The target is a bacterial restriction endonuclease, a kind of enzyme that cuts DNA. Its sequence: MINWQYFPKSDKIPSHLSELVEVFENHKEKIASENHQFSSDEVLTRLRDGFELIGYKVEKSKKRVDKIQVPVLFGRNGKLDKYFEADGLNEEFKTIIEVEAGRAVANYQFLKDLFQASVMHDIEYLVIAVRNIYKSGRDFEKVISFLDTLYASNRLKLPLSGILIIGY

The site spans two helical stretches of the target, along with neighboring loops and strands. Our starting design is a 78-residue minibinder that lays two helices against it: DDNEDELFEIFEDFMEIEFIIRLIVDFIRNAGGGGGENKEEVEKIIDELFDALIEKINSLLKKIKKFRRRIRRERRRQ

Here is the predicted structure of the unmutated complex.
């Protein structure tokens, strides 16, 4: 089953993010964490064609030339100075995708995705895909609980227009 | 340059540590301001954020030690 929640909850999910949910729905038989223990690379591979069809560039391999680099700092004469890597990127909609496998909530490992997206150049939306079920943990529900609390506090403002959490 | 890459990884860990600390402060303020229904959940999140912070600090310490060893090896070869 594919679960999702958009943040802030006061806003309707943007249509370009709904298209991402549809990609996961269309491939759920191949990726569902209830039935599979695939690595993030394996999940990305199964979703790649769907993501590319709706305009996303997707990491094809661990080779440097195949990685998706998102700028953080520019150096002299406009040279790229610092960057982080993302699993997928749509430049038109300023959206990055991060697919997590394993125990994404152990010591809050997904916080790296939040931090990196917050400092990336020209990024407005973050999509984090986590497993619905991993061993004894419900990773999707834990990420949702964290974001519920973060948005309710209204004191730490992330420089993102929205965050979509997908449970696969 | 390998030295610049390792130094950036160390800097990235410092920035992520600051981010986690800001989250802990935010959640502590939320818990202190409310007798709301979510107080127990917020306290659990705070504890888990401290666990994440400690793990990240340990990771940073390992990277700093590794960087110093590399510098020491390079100096001996020169």
């Amino acid at each position: 089953m594919i679960n999702w929640q958009y943040f802030p909850k006061s806003d309707k999910i943007p249509s370009h993010l709904s298209e991402l949910v549809e990609v996961f729905e269309n491939h759920k038989e191949k990726i569902a964490s209830e039935n599979h223990q695939f690595s993030s690379d394996e999940v990305l591979t199964r979703l790649r064609d769907g993501f590319e069809l709706i305009g996303y560039k997707v990491e094809k391999s661990k080779k440097r030339v195949d990685k998706i680099q998102v700028p953080v700092l520019f150096g002299r004469n406009g040279k790229l100075d610092k960057y982080f890597e993302a699993d997928g990127l749509n430049e038109e909609f300023k959206t990055i995708i991060e697919v997590e496998a394993g125990r994404a909530v152990a010591n809050y490992q997904f916080l790296k995705d939040l931090f990196q997206a917050s400092v990336m150049h020209d990024i407005e939306y973050l999509v984090i895909a986590v497993r619905n079920i991993y061993k004894s943990g419900r990773d999707f529900e834990k990420v949702i609980s964290f974001l519920d609390t973060l948005y309710a506090s209204n004191r730490l403002k992330l420089p993102l227009s929205g965050i979509l959490i997908i449970g696969y | 340059d390998d030295n610049e890459d390792e130094l950036f990884e160390i800097f990235e860990d410092f920035m992520e540590i600051e981010f986690i600390i800001r989250l802990i402060v935010d959640f502590i303020r939320n818990a202190g301001g409310g007798g709301g229904e979510n107080k127990e959940e917020v306290e659990k999140i705070i504890d888990e954020l401290f666990d994440a912070l400690i793990e990240k600090i340990n990771s940073l310490l390992k990277k700093i030690k590794k960087f110093r060893r590399r510098i020491r090896r390079e100096r001996r070869r020169q």

On the target, one helical stretch supplies Leu111, Lys112 and Phe115, and the other Phe146 and Thr149. Tyr108, Arg155 and Leu156 sit in loops, and Lys82 and Phe84 in strands. Every structure and binding effect here is computed, so treat each as a plausible guess and not a measurement.

Round one changes Ile45 to Pro in the binder's second helix. Checked in silico, it looks like a downgrade. Ile45 rests against the target's Phe146 and Thr149, whereas the proline variant cannot be placed on the target with confidence. Proline lacks the backbone hydrogen that a helix uses for bonding, so it probably disturbs the helix as well as the packing.

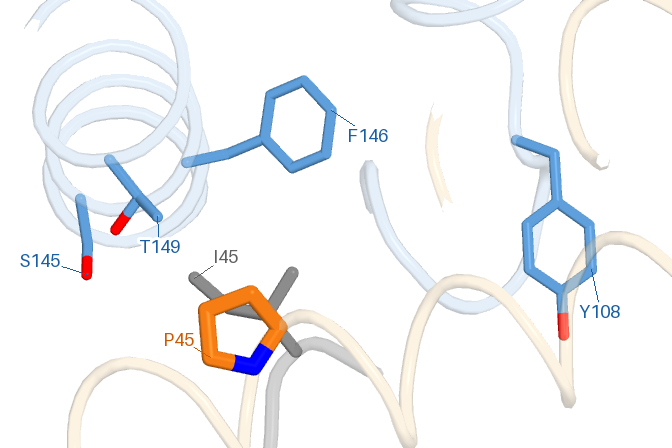
Ile45 to Pro, with the old side chain in gray, the new one in orange, and the target's Tyr108, Ser145, Phe146 and Thr149 in blue. The close-ups each come from a single predicted structure, whose polar contacts are dashed; a bond that most other predictions lack is treated as absent in the text.

In round two, Leu23 to Val in the first helix leaves the binder neither more nor less potent in the prediction. Leu23 touches the target's Leu111, Phe146 and Leu156. Valine is also hydrophobic, though shorter, but its modelled complex is too uncertain to show which contacts survive. Leucine stays.

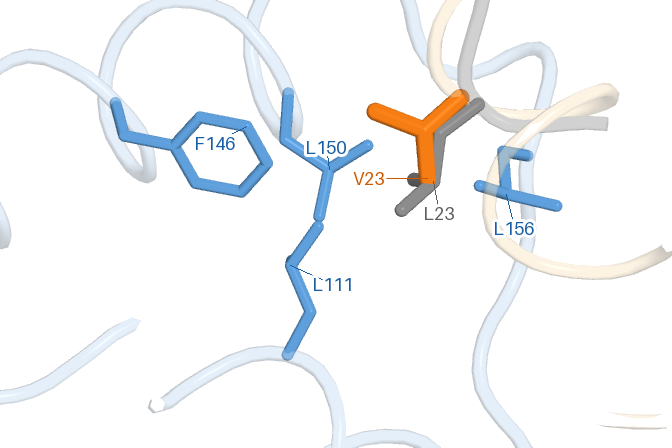
Leu23 to Val beside the target's Leu111, Phe146, Leu150 and Leu156.

Round three mutates Val42 to Leu in the second helix, and predicted affinity is lost as a result. Val42 only grazes the target's Thr149. There may be no room for a longer side chain, but the variant yields no reliable binding arrangement to confirm that.

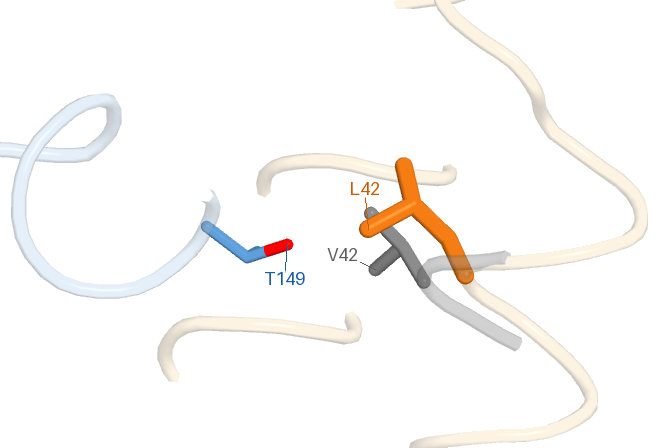
Val42 to Leu near the target's Thr149.

Round four combines Glu12 to Gln, Phe19 to Ile and Arg22 to Lys, a variant predicted to lower affinity. In the starting design, Glu12 meets the target's Phe84 and Gln116, Arg22 brushes its Leu156, and Phe19 nestles among its Leu114, Phe115 and Leu158. The variant has no dependable placement. Losing the aromatic ring is a plausible cause, though the three mutations cannot be separated.

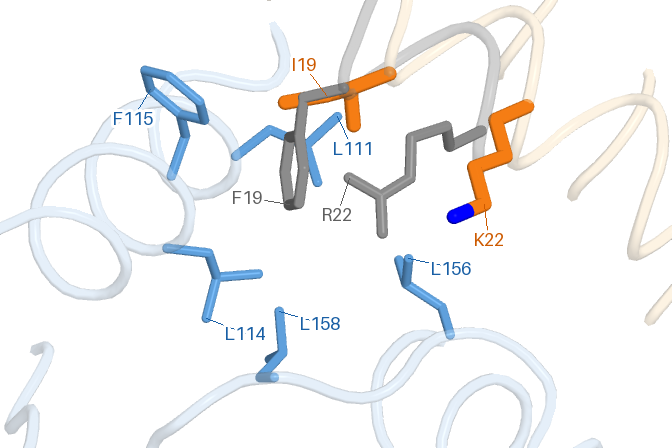
Phe19 to Ile and Arg22 to Lys with the target's Leu111, Leu114, Phe115, Leu156 and Leu158.

Round five tries Glu12 to Met, and modelled binding improves over the starting design. Glutamate lies against the target's Phe84 and hydrogen-bonds to Gln116. Methionine gives up that bond but reaches Phe84, Phe115 and Val119, a greasy patch that likely prefers a flexible nonpolar chain to a charge. Elsewhere, binder Asp5 gains a salt bridge to target Lys82, while binder Phe8 leaves target Phe84 and binder Glu55 loses its hydrogen bond to target Asn107. Met12 is carried forward.

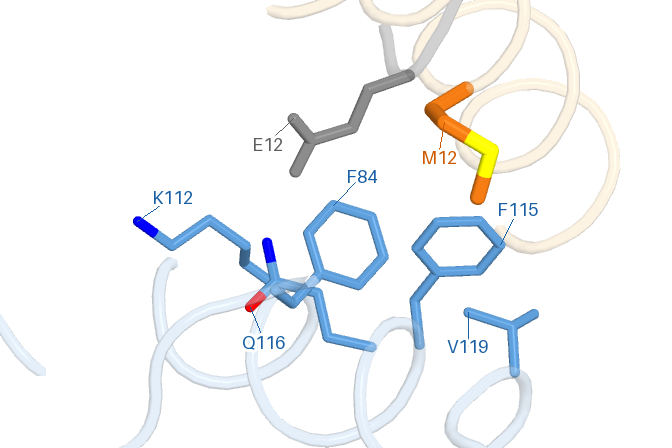
Glu12 to Met among the target's Phe84, Phe115, Gln116 and Val119.

Round six, Glu16 to Tyr, comes out as a predicted improvement. In the best design so far, Glu16 leans only on the target's Phe115. Tyrosine keeps that contact, adds Leu111 and Lys112, and hydrogen-bonds to the Lys112 backbone. A ring with a polar tip seems well suited to a nonpolar surface with a backbone group within reach. Tyr16 is kept.

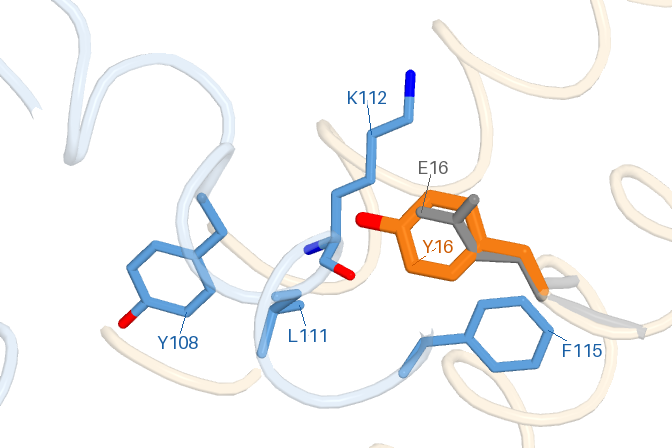
Glu16 to Tyr facing the target's Tyr108, Leu111, Lys112 and Phe115.

Round seven takes Leu49 to Phe, which in silico looks like a severe downgrade. Leu49, on the second helix, fits against the target's Tyr108 and Phe146, and with phenylalanine no convincing complex emerges. The rigid ring may be too bulky for the space beside those two aromatics.

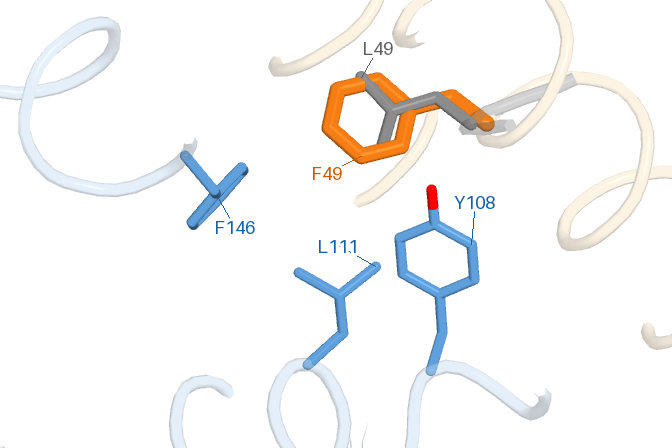
Leu49 to Phe next to the target's Tyr108, Leu111 and Phe146.

In round eight, Arg29 to Asp leaves the binder's expected potency about where it was. Arg29 hardly reaches the target's Arg155, while aspartate settles against it and forms a salt bridge. Binder Phe8 also picks up target Val72, and binder Asn30 loses target Ser153. Pairing opposite charges sounds attractive, but surrounding water may blunt the benefit. The mutation is not kept in this round.

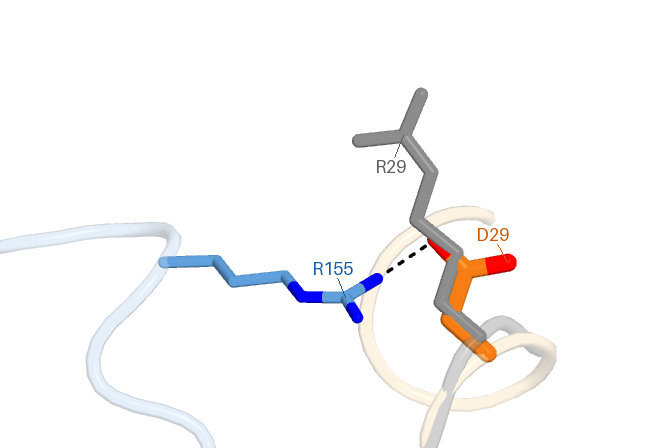
Arg29 to Asp opposite the target's Arg155.

Round nine returns to Leu23 to Val, now alongside Met12 and Tyr16, and computed affinity is neither gained nor lost. Valine holds the target's Phe146 and Leu156 but lets go of Leu111, which binder Phe19 now touches, perhaps in compensation. Among other shifts, binder Phe8 gains target Val72 and binder Ile45 slips off target Tyr108. The best design so far is unchanged.

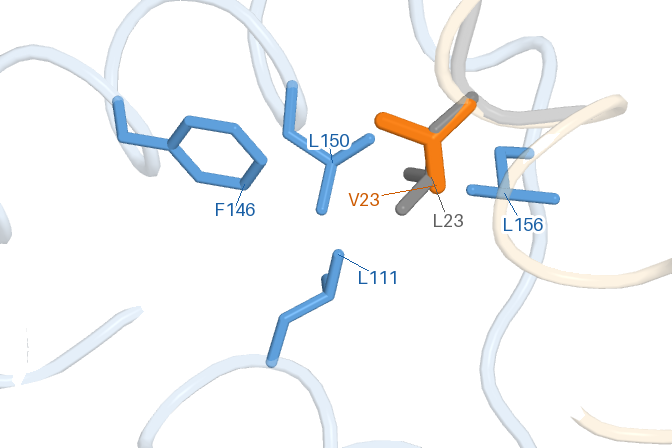
Leu23 to Val with the target's Leu111, Phe146, Leu150 and Leu156.

Round ten brings together Tyr16 to Trp, Ile20 to Val and Arg29 to Leu, and is predicted to lower affinity sharply. Tryptophan still covers the target's Leu111 and Phe115 but loses both the packing and the hydrogen bond with Lys112. Val20 skims target Leu111, where Ile20 had no lasting contact, and Leu29 rests on target Arg155. The loss at Lys112 is a natural suspect, but no variant isolates it.

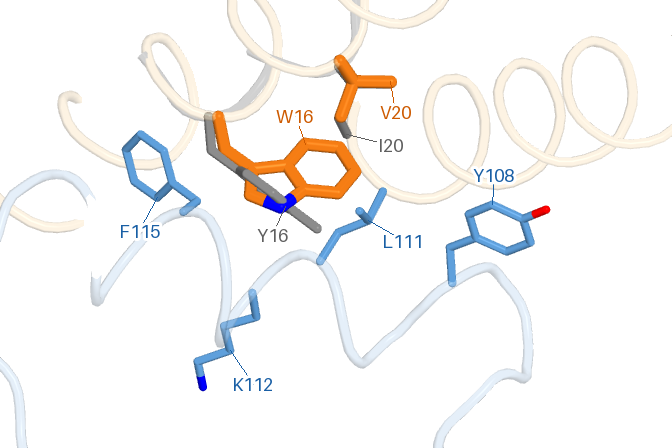
Tyr16 to Trp and Ile20 to Val near the target's Tyr108, Leu111, Lys112 and Phe115.

Round eleven joins Leu23 to Val, Arg29 to Asp and Ile45 to Thr. Relative to the best design so far, predicted binding improves. Asp29 forms its salt bridge with the target's Arg155. Val23 and Thr45 each keep only target Phe146, the former dropping Leu111 and Leu156 and the latter Tyr108. Binder Phe8 and Phe19 gain target Val72 and Leu111 respectively, while binder Met12 loses target Phe115 and Val119, and binder Phe27 loses target Leu150.

These contacts do not readily explain the gain. The first two mutations were each neutral alone, so either Thr45 or the combination may be responsible. All three are carried forward.

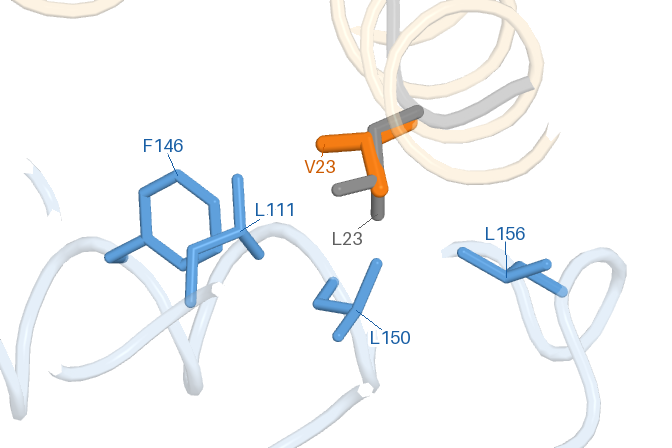
Leu23 to Val amid the target's Leu111, Phe146, Leu150 and Leu156.

Round twelve, Met15 to Leu, amounts to a neutral change in the prediction. Both side chains lie against the target's Phe115, suggesting that either medium-sized hydrophobic residue serves. Methionine remains.

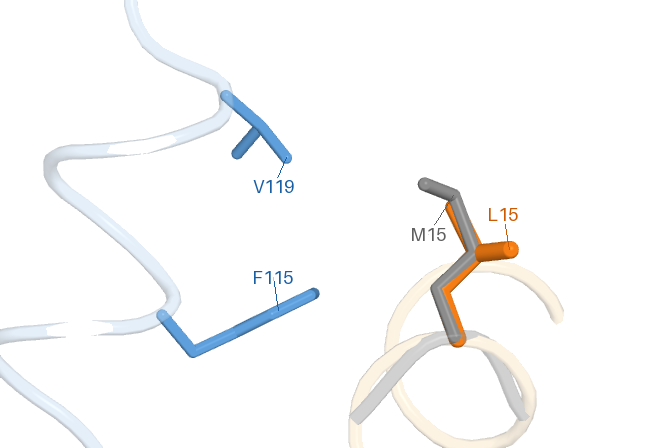
Met15 to Leu beside the target's Phe115 and Val119.

Round thirteen tests Met15 to Phe, Val42 to Glu and Leu49 to Ile, and the computed result looks like a major downgrade. Phe15 still meets the target's Phe115, and Ile49 its Tyr108 and Phe146, while Glu42 loses valine's light touch on Thr149. Binder Thr45 comes away from target Phe146, although binder Met12 regains target Phe115 and Val119 and binder Ala52 reaches target Tyr108. The second helix may sit less well, but the contacts single out no culprit.

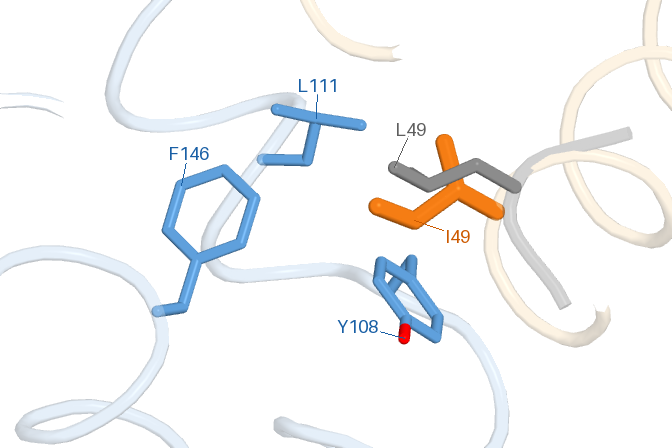
Leu49 to Ile with the target's Tyr108, Leu111 and Phe146.

In round fourteen, Arg22 to Phe renders the binder less potent in the model. Arg22 now lies along the target's Leu156, which phenylalanine only just reaches. Arginine's flexible stem can probably follow the surface while its charge stays in water, something a stiff ring cannot do.

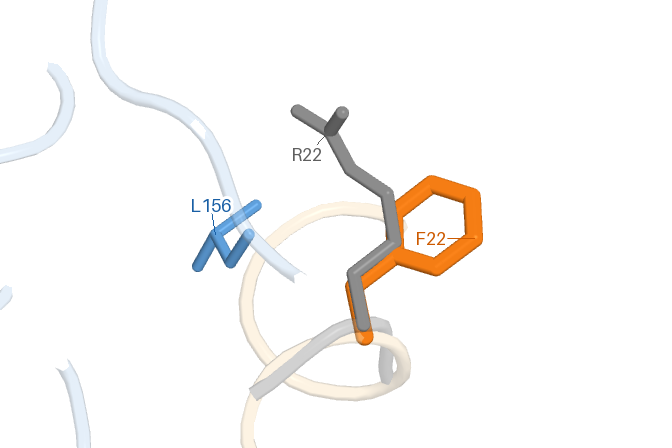
Arg22 to Phe near the target's Leu156.

Round fifteen changes Ala52 to Leu, and predicted affinity is gained. Alanine, on the second helix, makes no consistent contact, whereas leucine reaches the target's Tyr108. The longer side chain likely covers more of that ring while remaining comfortable in a helix. Leu52 is kept.

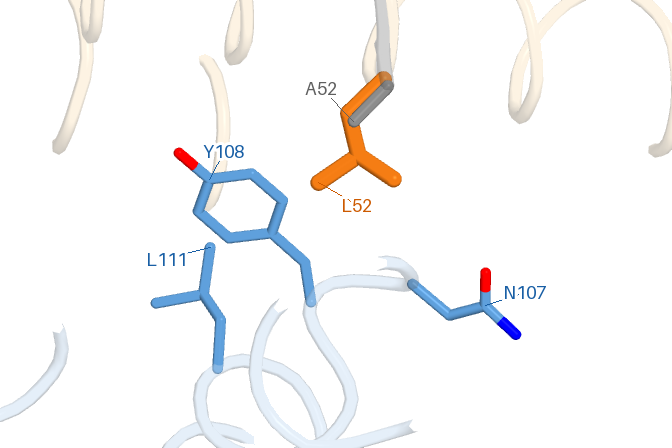
Ala52 to Leu alongside the target's Asn107, Tyr108 and Leu111.

That makes the overall best design the one with Glu12 to Met, Glu16 to Tyr, Leu23 to Val, Arg29 to Asp, Ile45 to Thr and Ala52 to Leu. It is predicted to bind far better than the start, with a confidently modelled interface. Its sequence: DDNEDELFEIFMDFMYIEFIIRVIVDFIDNAGGGGGENKEEVEKTIDELFDLLIEKINSLLKKIKKFRRRIRRERRRQ

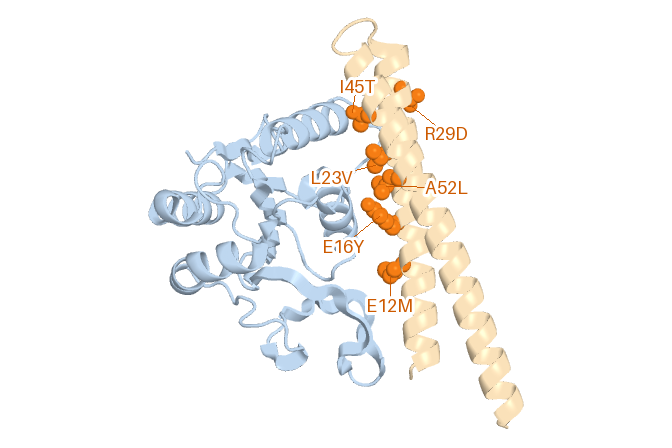
The final complex, with the target in pale blue, the binder in pale orange, and side chains that differ from the start as orange spheres.

So what does this target want? The predictions favor a first helix with a long nonpolar face. Binder Phe8 and Met12 cover the target's strands, Met15 (or leucine) meets its Phe115, and Phe19 sits among its Leu111, Leu114, Phe115 and Leu158. Position 16 favors tyrosine, which both packs and bonds to the backbone of target Lys112. Binder Val23, Phe27, Thr45 and Leu49 surround target Phe146, while Glu48, Leu49 and Leu52 gather around target Tyr108. Polar links complete the interface: binder Asp5, Asp26, Asp29 and Glu41 pair with target Lys82, Ser153, Arg155 and Ser145 respectively, though Asp29 alone brings no predicted gain.

The predictions disfavor glutamate at binder positions 12 and 16, proline at 45, leucine at 42, and phenylalanine at 22 or 49. Extra hydrophobic surface seems to pay where it reaches an underused patch of the target, as at 12, 16 and 52, and to cost where the existing side chain already fits.